The target is CD209 antigen-like protein E, from Percomorphaceae.

Target sequence, whose residues carry no prefix: MSCYFKSTERKIWPESKADCQSRGANLVIINNKEEQEFIELNMRGESWIGLTASYKSKTGEHEWEWMDGSPLTEAFWAPGQQDPVHGFSAVCCEIKGKWTRSQSSISKTWICEKLFLTDDIRKIKISE

Starting antibody Fv, numbered sequentially along its heavy (H:) and light (L:) chains: VH: EVQLLESGGGLVQPGGSLRLSCAASGFTLKNAPVMWVRQAPGKGLEWVSSISKKKSRIFYADTVKGRFTISRDNSKNTLYLQMNSLRAEDTAVYYCARWGDDDDDDTEYWGQGTLVTVSS VL: QSALTQPASVSGSPGQSITISCTGTSSDLGEHSYASWYQQHPGKAPKLMIYDNNNRPSGVSNRFSGSKSGNTASLTISGLQAEDEADYYCSSVGSDNKEVFGTGTKVTVL

Backbone model:
């Protein structure tokens, strides 16, 4: 039930988040293998996704957290990239589509996801 | 009833040592983040040290690093703060704090504090 | 390490809403840090009022709400009551995994 949009511009992670939200969307949330594979095949490149490292009071540690506040469950990290580090956010998907982490202050393209209440037709749009 | 009780405070000369204890009852200290926070008379709160939940990572404020050691004894359900090389600026009420259990208890518990006075 | 900046005092009349600000830097209160808020009455231990920007612990009145935008966190107390008169501290954990408290705000109920 999602429509995907990949930017052609580059922005730092917080600005990329704001751009998605201004369109009524969020930075993409990748919940399962099927969604990861769809993005790998259709949205190649080094783009911000909606996963960021945030400090959580209940654990006393930085944890990966999706834009909707949900915890990370199934993940597709490149080797050595899975540790949450303050100031870092997740990047997808260059060749092979594995996630890497990068400082949120670096400008990259980004992927938005907009949820539709009707049919689950996945669509891709490249930003102008 | 969930309680944290600090003890071990008192008067000590500069350069001296004290060990503070924080005894927990009603929950297990192991299962949540724990910390020491201090407050100098008439001043604000200052974080001192903490232990995280999952990997039990230990962190210290720069003002105490190398002099203070936080530890947890799970068999006694007690948090400790070993304070060495004490200075006048370490004079404060020391509080321990710990989150409740994740399942049913969504708050942070604090003890009543124990006073440490570093004076000649 | 610098404390987070809060106003020294804020006052309001019973029934009104007040807001306390807490300002840090991108490294200690930016996008990757969450704010907590503590209430402290004279002679008492602090009490956690808000954690992770906007979550209320068990037993905290819904008159207390928190938010964060940019490097500034805010605590709002609606329906101000006499027992709300206390000192309030924000806190966060920054890029070095160290916690920092704010300078503290005395709330007075007029």
């Amino acid at each position: 039930m999602s429509c995907y949009f990949k930017s052609t511009e580059r922005k730092i992670w917080p600005e990329s988040k704001a751009d998605c939200q201004s369109r009524g969307a969020n930075l993409v949330i990748i919940n399962n293998k099927e969604e990861q594979e769809f993005i790998e095949l259709n949205m190649r490149g080094e783009s911000w996704i909606g996963l960021t490292a945030s400090y959580k009071s209940k654990t006393g540690e930085h944890e990966w957290e999706w834009m909707d506040g949900s915890p990370l469950t199934e993940a597709f990290w490149a080797p050595g990239q899975q540790d949450p580090v303050h100031g870092f956010s997740a990047v997808c998907c260059e060749i092979k589509g594995k996630w890497t982490r990068s400082q949120s202050s670096i400008s990259k393209t980004w992927i938005c996801e907009k949820l539709f209440l009707t049919d689950d037709i996945r669509k891709i749009k490249i930003s102008e | 009833e969930v309680q944290l009780l600090e003890s071990g405070g008192g008067l000590v000369q500069p350069g001296g040592s004290l060990r503070l204890s924080c005894a927990a009852s009603g929950f297990t200290l192991k299962n949540a983040p724990v910390m020491w926070v201090r407050q100098a008379p008439g001043k604000g709160l200052e974080w001192v040290s903490s232990i995280s939940k999952k990997k039990s990572r230990i962190f210290y404020a720069d003002t105490v690093k190398g002099r203070f050691t936080i530890s947890r004894d799970n068999s006694k359900n007690t948090l400790y703060l070993q304070m060495n090389s004490l200075r006048a600026e370490d004079t404060a009420v020391y509080y321990c704090a710990r989150w409740g259990d994740d399942d049913d208890d969504d708050t942070e518990y604090w003890g009543q504090g124990t006073l440490v006075t570093v004076s000649s | 390490q610098s404390a987070l900046t809060q106003p020294a005092s804020v006052s309001g009349s019973p029934g009104q809403s007040i807001t306390i600000s807490c300002t840090g830097t991108s490294s200690d209160l930016g996008e990757h840090s969450y704010a907590s808020w503590y209430q402290q009455h004279p002679g008492k231990a602090p009490k956690l009022m808000i954690y992770d920007n906007n979550n209320r612990p068990s037993g905290v009145s819904n008159r207390f709400s928190g938010s964060k935008s940019g490097n500034t966190a805010s605590l709002t107390i609606s329906g101000l009551q006499a027992e709300d008169e206390a000192d309030y501290y924000c806190s966060s954990v920054g890029s070095d995994n160290k916690e920092v408290f704010g300078t503290g705000t005395k709330v007075t109920v007029l």

The structures and effects described here are a model's predictions, plausible but untested by experiment.

Round 1 pairs H:G100L in CDR-H3 with L:H32S in CDR-L1. The glycine makes no lasting contact, while the histidine hydrogen-bonds to the target's T52, A53, Y55 and S104 and rests against G87 and F88. According to the prediction, this variant binds far worse than the starting design. The model cannot place it reliably. Shrinking a well-connected histidine may be responsible, though leucine could also disturb the heavy-chain loop.

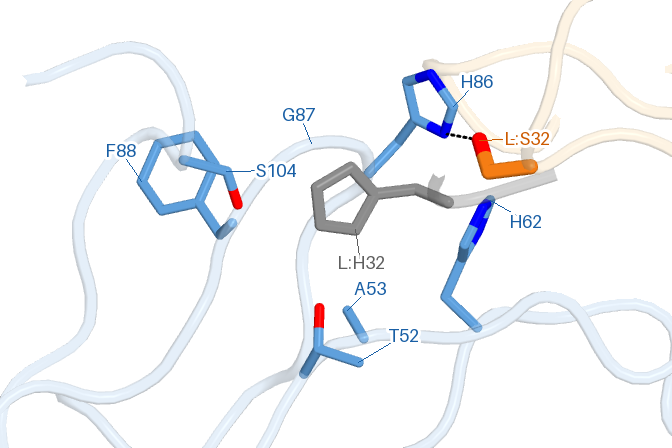
L:H32S near T52, A53 and S104, with the old side chain gray, the new one orange and target residues blue. Here and below, any dashes link polar atoms that lie close in one sampled model; the discussion ignores those that don't recur across predictions.

Round 2 tries H:R57N, at a CDR-H2 position with no steady contact, and L:S95E, at a CDR-L3 serine lying against H86. Under these mutations, the modelled interface becomes stronger. The glutamate only grazes H62, H86, G87, S89 and S104, while L:H32 trades G87 and F88 for W13 and S89. These contacts do not clearly explain the gain. The variant becomes the template, the design that the next mutations build on.

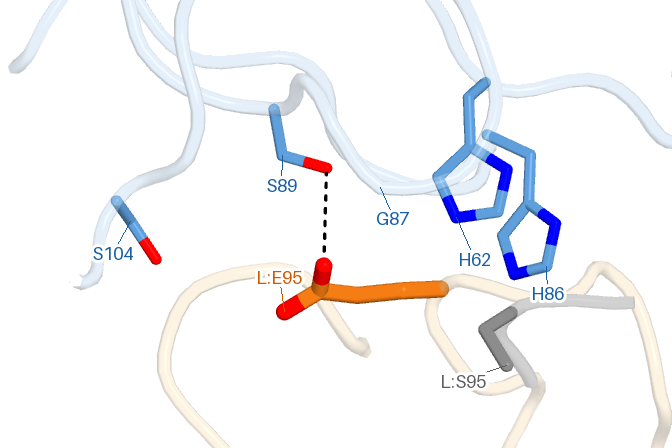
L:S95E among H62, H86, G87, S89 and S104.

Round 3 makes L:H32F alone. The histidine now touches W13 and S89 and hydrogen-bonds to T52. With the template as the baseline, the mutation raises predicted affinity. Phenylalanine nestles against T52, S89 and S104, and its backbone bonds with that of Y55. Filling this space with a nonpolar ring seems to be worth more than the bond to T52. L:F32 stays.

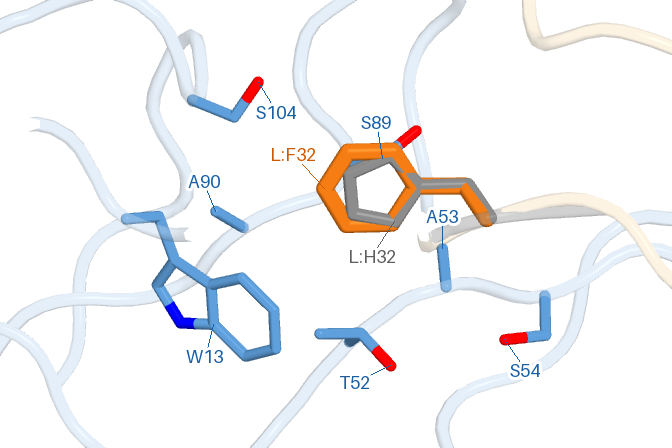
L:H32F beside W13, T52, S89 and S104.

Round 4 tests L:D52T in CDR-L2, where aspartate hydrogen-bonds to both the side chain and backbone of S57. Given this mutation, the model expects greatly diminished binding, and it offers no trustworthy pose. Threonine is branched and uncharged, so it probably cannot reproduce the carboxylate's hold on this lysine-flanked serine.

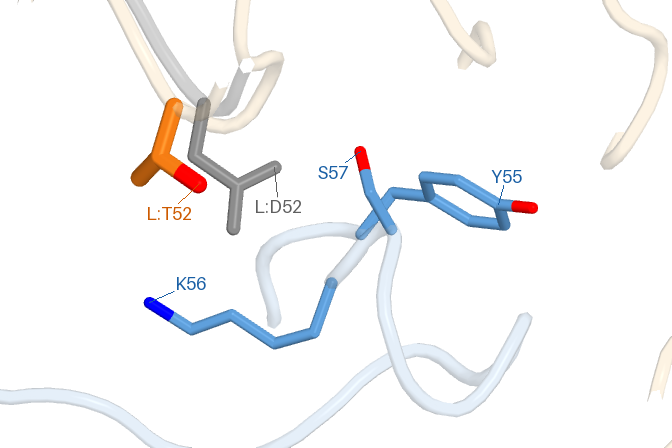
L:D52T near Y55, K56 and S57, with the variant laid onto the earlier pose.

Round 5 combines L:F32S and L:E95S. The phenylalanine sits against T52, S89 and S104, and the glutamate by now touches and hydrogen-bonds to S89. Introduced into this binder, the pair is a predicted setback. The serines manage only backbone bonds, L:S32 to Y55 and L:S95 to H86. Both are likely too short to engage the surface around S89.

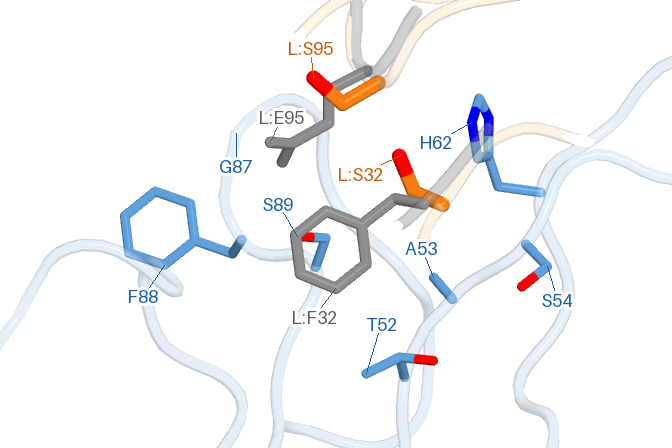
L:F32S and L:E95S near T52, H62, G87 and S89.

Round 6 brings H:D106E, at a CDR-H3 aspartate salt-bridged to K58, and L:V93Y, at a CDR-L3 valine touching Y55. The prediction has this variant binding far worse than the template. Both contacts survive, but L:F32 loses its backbone bond with Y55 and L:Y34 shifts its contacts. The larger side chains may crowd their neighbors, though neither can be blamed alone.

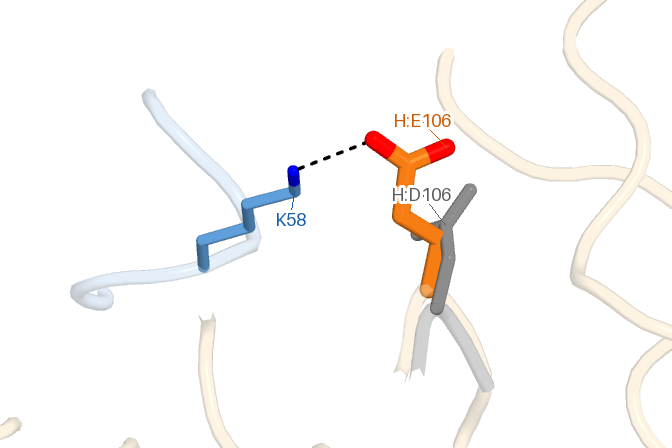
H:D106E beside K58, with the old binder laid onto the new pose.

Round 7 makes L:F32Y and L:Y34S in CDR-L1. Alongside the phenylalanine's contacts with T52, S89 and S104, L:Y34 touches S54 and K56 and hydrogen-bonds to E65. The modelled interface comes out neither stronger nor weaker. L:Y32 keeps the ring's packing and bonds to S104, while L:S34 touches only Y55. Either a large residue at L:34 is dispensable or gains and losses cancel. The template is unchanged.

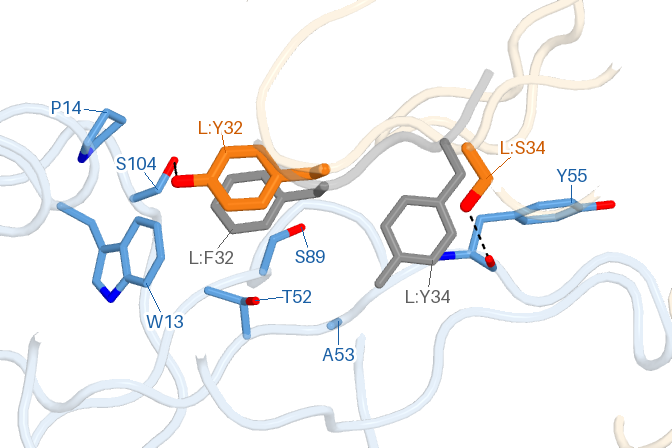
L:F32Y and L:Y34S near W13, T52, Y55, S89 and S104.

Round 8 couples L:F32D with L:E95S, again replacing the ring against T52, S89 and S104 and the glutamate bonded to S89. Relative to the template, predicted affinity falls sharply. The aspartate bonds to S89 but offers none of the ring's packing, and the serine merely skims the target. Only L:32 differs from round 5, so aspartate appears even less welcome than serine, perhaps because burying a charge is costly.

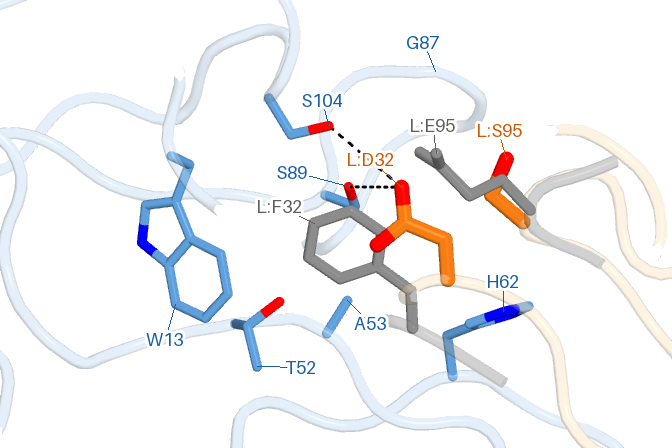
L:F32D and L:E95S near T52, G87, S89 and S104.

Round 9 tries H:I58L, at a CDR-H2 position without steady contact, and L:E31F in CDR-L1. The glutamate lies against W13 and P14 and forms a salt bridge with K17, all in a target helix. Given the pair, the model expects improved binding. Phenylalanine leans on W13 and K17, while H:L58 stays out of contact. A tryptophan and a lysine's hydrocarbon stem plausibly suit a ring well enough to offset the lost salt bridge. Both mutations are kept.

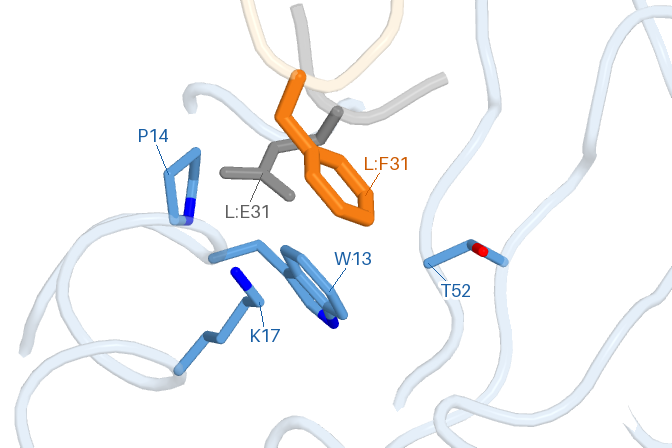
L:E31F beside W13, P14, K17 and T52.

Round 10 introduces H:A32P, at a CDR-H1 alanine with no lasting contact, and L:Y34I, where tyrosine now touches S54 and Y55. Together they are a predicted improvement. Isoleucine keeps the Y55 contact, and H:D103 gains a backbone bond to K58. A compact nonpolar residue may fit Y55 better, or the proline, itself out of contact, may steady the heavy-chain loops. Both join the template.

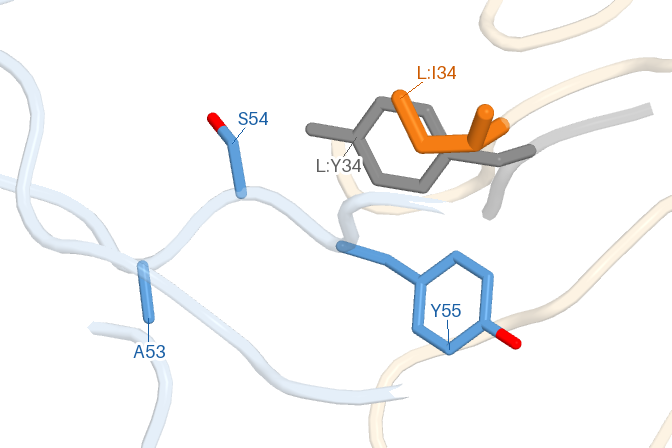
L:Y34I near A53, S54 and Y55.

Round 11 makes H:S52T and H:S56N in CDR-H2. H:S52 touches G60 and E61 and hydrogen-bonds to the latter, while H:S56 has no steady partner. According to the prediction, the variant binds much like the template. Threonine preserves the hydroxyl and its bond to E61, which is probably what matters, and the asparagine stays clear. Neither is adopted.

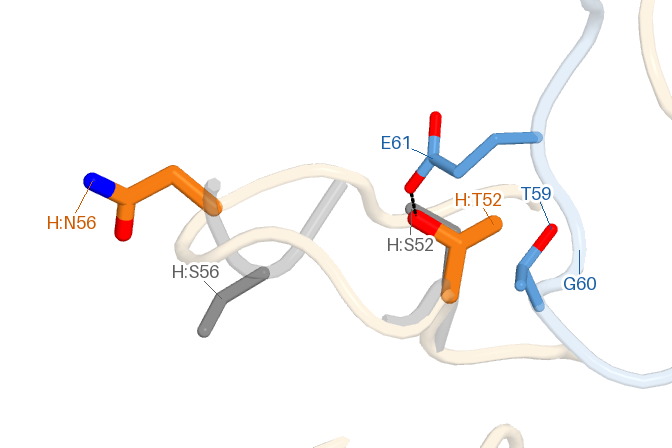
H:S52T and H:S56N near T59, G60 and E61.

Round 12 pairs L:D52N with L:N97K. The aspartate grips S57, while the CDR-L3 asparagine touches Y55 and hydrogen-bonds to H62 and the backbone of G60. Under these mutations, the modelled interface becomes far weaker. No reliable pose emerges. As in round 4, losing the L:52 carboxylate could be the cause, but a long, charged lysine might also disrupt the bonds at L:97.

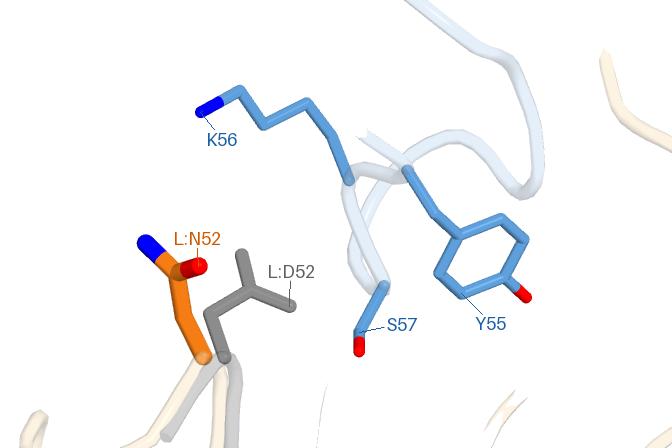
L:D52N near Y55, K56 and S57, with the variant laid onto the earlier pose.

Round 13 tests H:N57S and L:F32L. The asparagine just brushes E61, and the phenylalanine now touches W13, T52, S89 and S104. The pair keeps predicted affinity near the template's. H:S57 makes no steady contact, and leucine holds on to W13 and T52. Nonpolar bulk may therefore count for more at L:32 than aromaticity. The template stands.

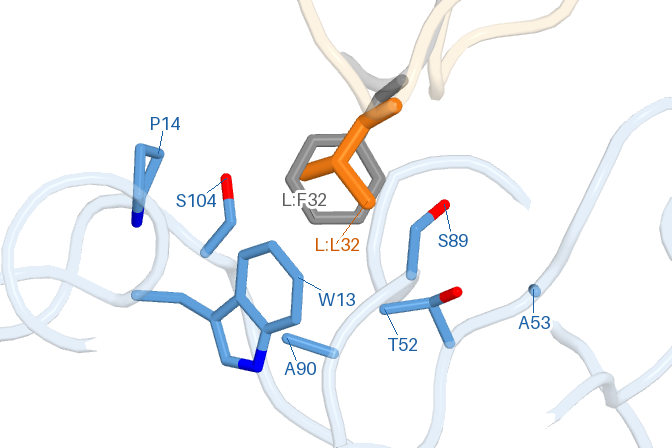
L:F32L beside W13, T52, S89 and S104.

Round 14 makes L:E95N alone. The glutamate rests against S89, hydrogen-bonds to S89 and S104, and pairs its backbone with that of G87. Given this mutation, the model expects diminished binding. Asparagine keeps S89, but loses S104 and moves its backbone bond to H86. Glutamate's reach and charge likely let it span both serines.

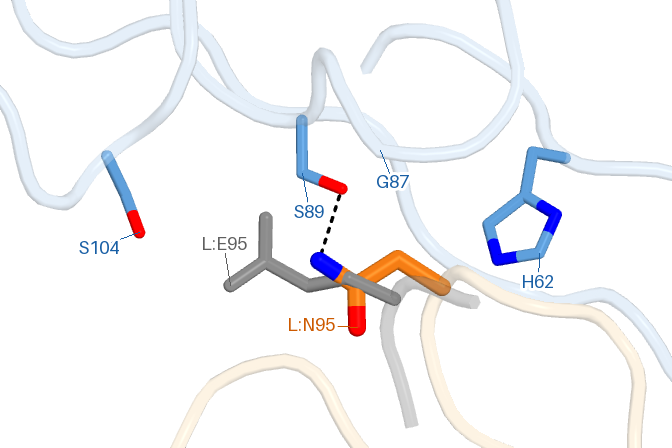
L:E95N near H62, G87, S89 and S104.

Round 15 combines H:D103W and H:D106E in CDR-H3. Both aspartates engage K58, H:D103 through its backbone and H:D106 by packing and a salt bridge. In this binder, the pair is a predicted setback. Tryptophan finds no steady contact, and glutamate retains only the salt bridge, suggesting a looser hold on the lysine.

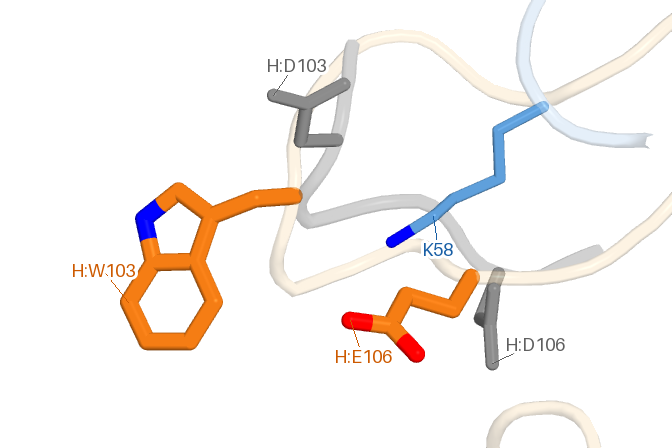
H:D103W and H:D106E around K58.

The best design is the round 10 template, predicted to bind far better than the start, with a confidently modelled interface. It carries H:A32P, H:R57N, H:I58L, L:E31F, L:H32F, L:Y34I and L:S95E.

Final sequence: VH: EVQLLESGGGLVQPGGSLRLSCAASGFTLKNPPVMWVRQAPGKGLEWVSSISKKKSNLFYADTVKGRFTISRDNSKNTLYLQMNSLRAEDTAVYYCARWGDDDDDDTEYWGQGTLVTVSS VL: QSALTQPASVSGSPGQSITISCTGTSSDLGFFSIASWYQQHPGKAPKLMIYDNNNRPSGVSNRFSGSKSGNTASLTISGLQAEDEADYYCSSVGEDNKEVFGTGTKVTVL

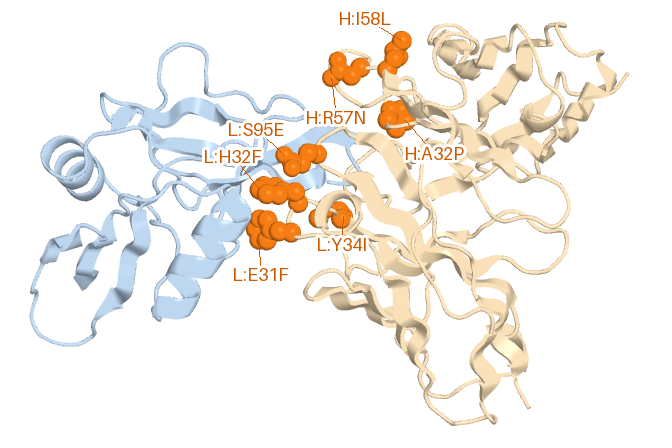
The final complex, with the target pale blue, the binder pale orange and side chains that differ from the start as orange spheres.

Against this target, the predictions favor nonpolar bulk in CDR-L1: phenylalanine at L:31 against W13 and K17, and at L:32 against W13, T52, S89 and S104, where tyrosine and leucine also appear tolerated. Y55 is met by the compact L:I34 and L:V93, along with L:N97.

Around that patch, they favor well-placed acids: aspartate at L:52 for S57, glutamate at L:95 for S89 and S104, and aspartate at H:106 for K58. A small hydroxyl residue at H:52 serves E61. H:P33, H:K53, H:W99 and L:Y51 also line the S57 to G60 loop, but no alternatives are tried there.

They disfavor replacing L:D52, shortening L:E95, and putting serine or aspartate at L:32. Larger residues at L:93, L:97, H:100, H:103 and H:106 also call for caution, though each is tested only alongside another mutation.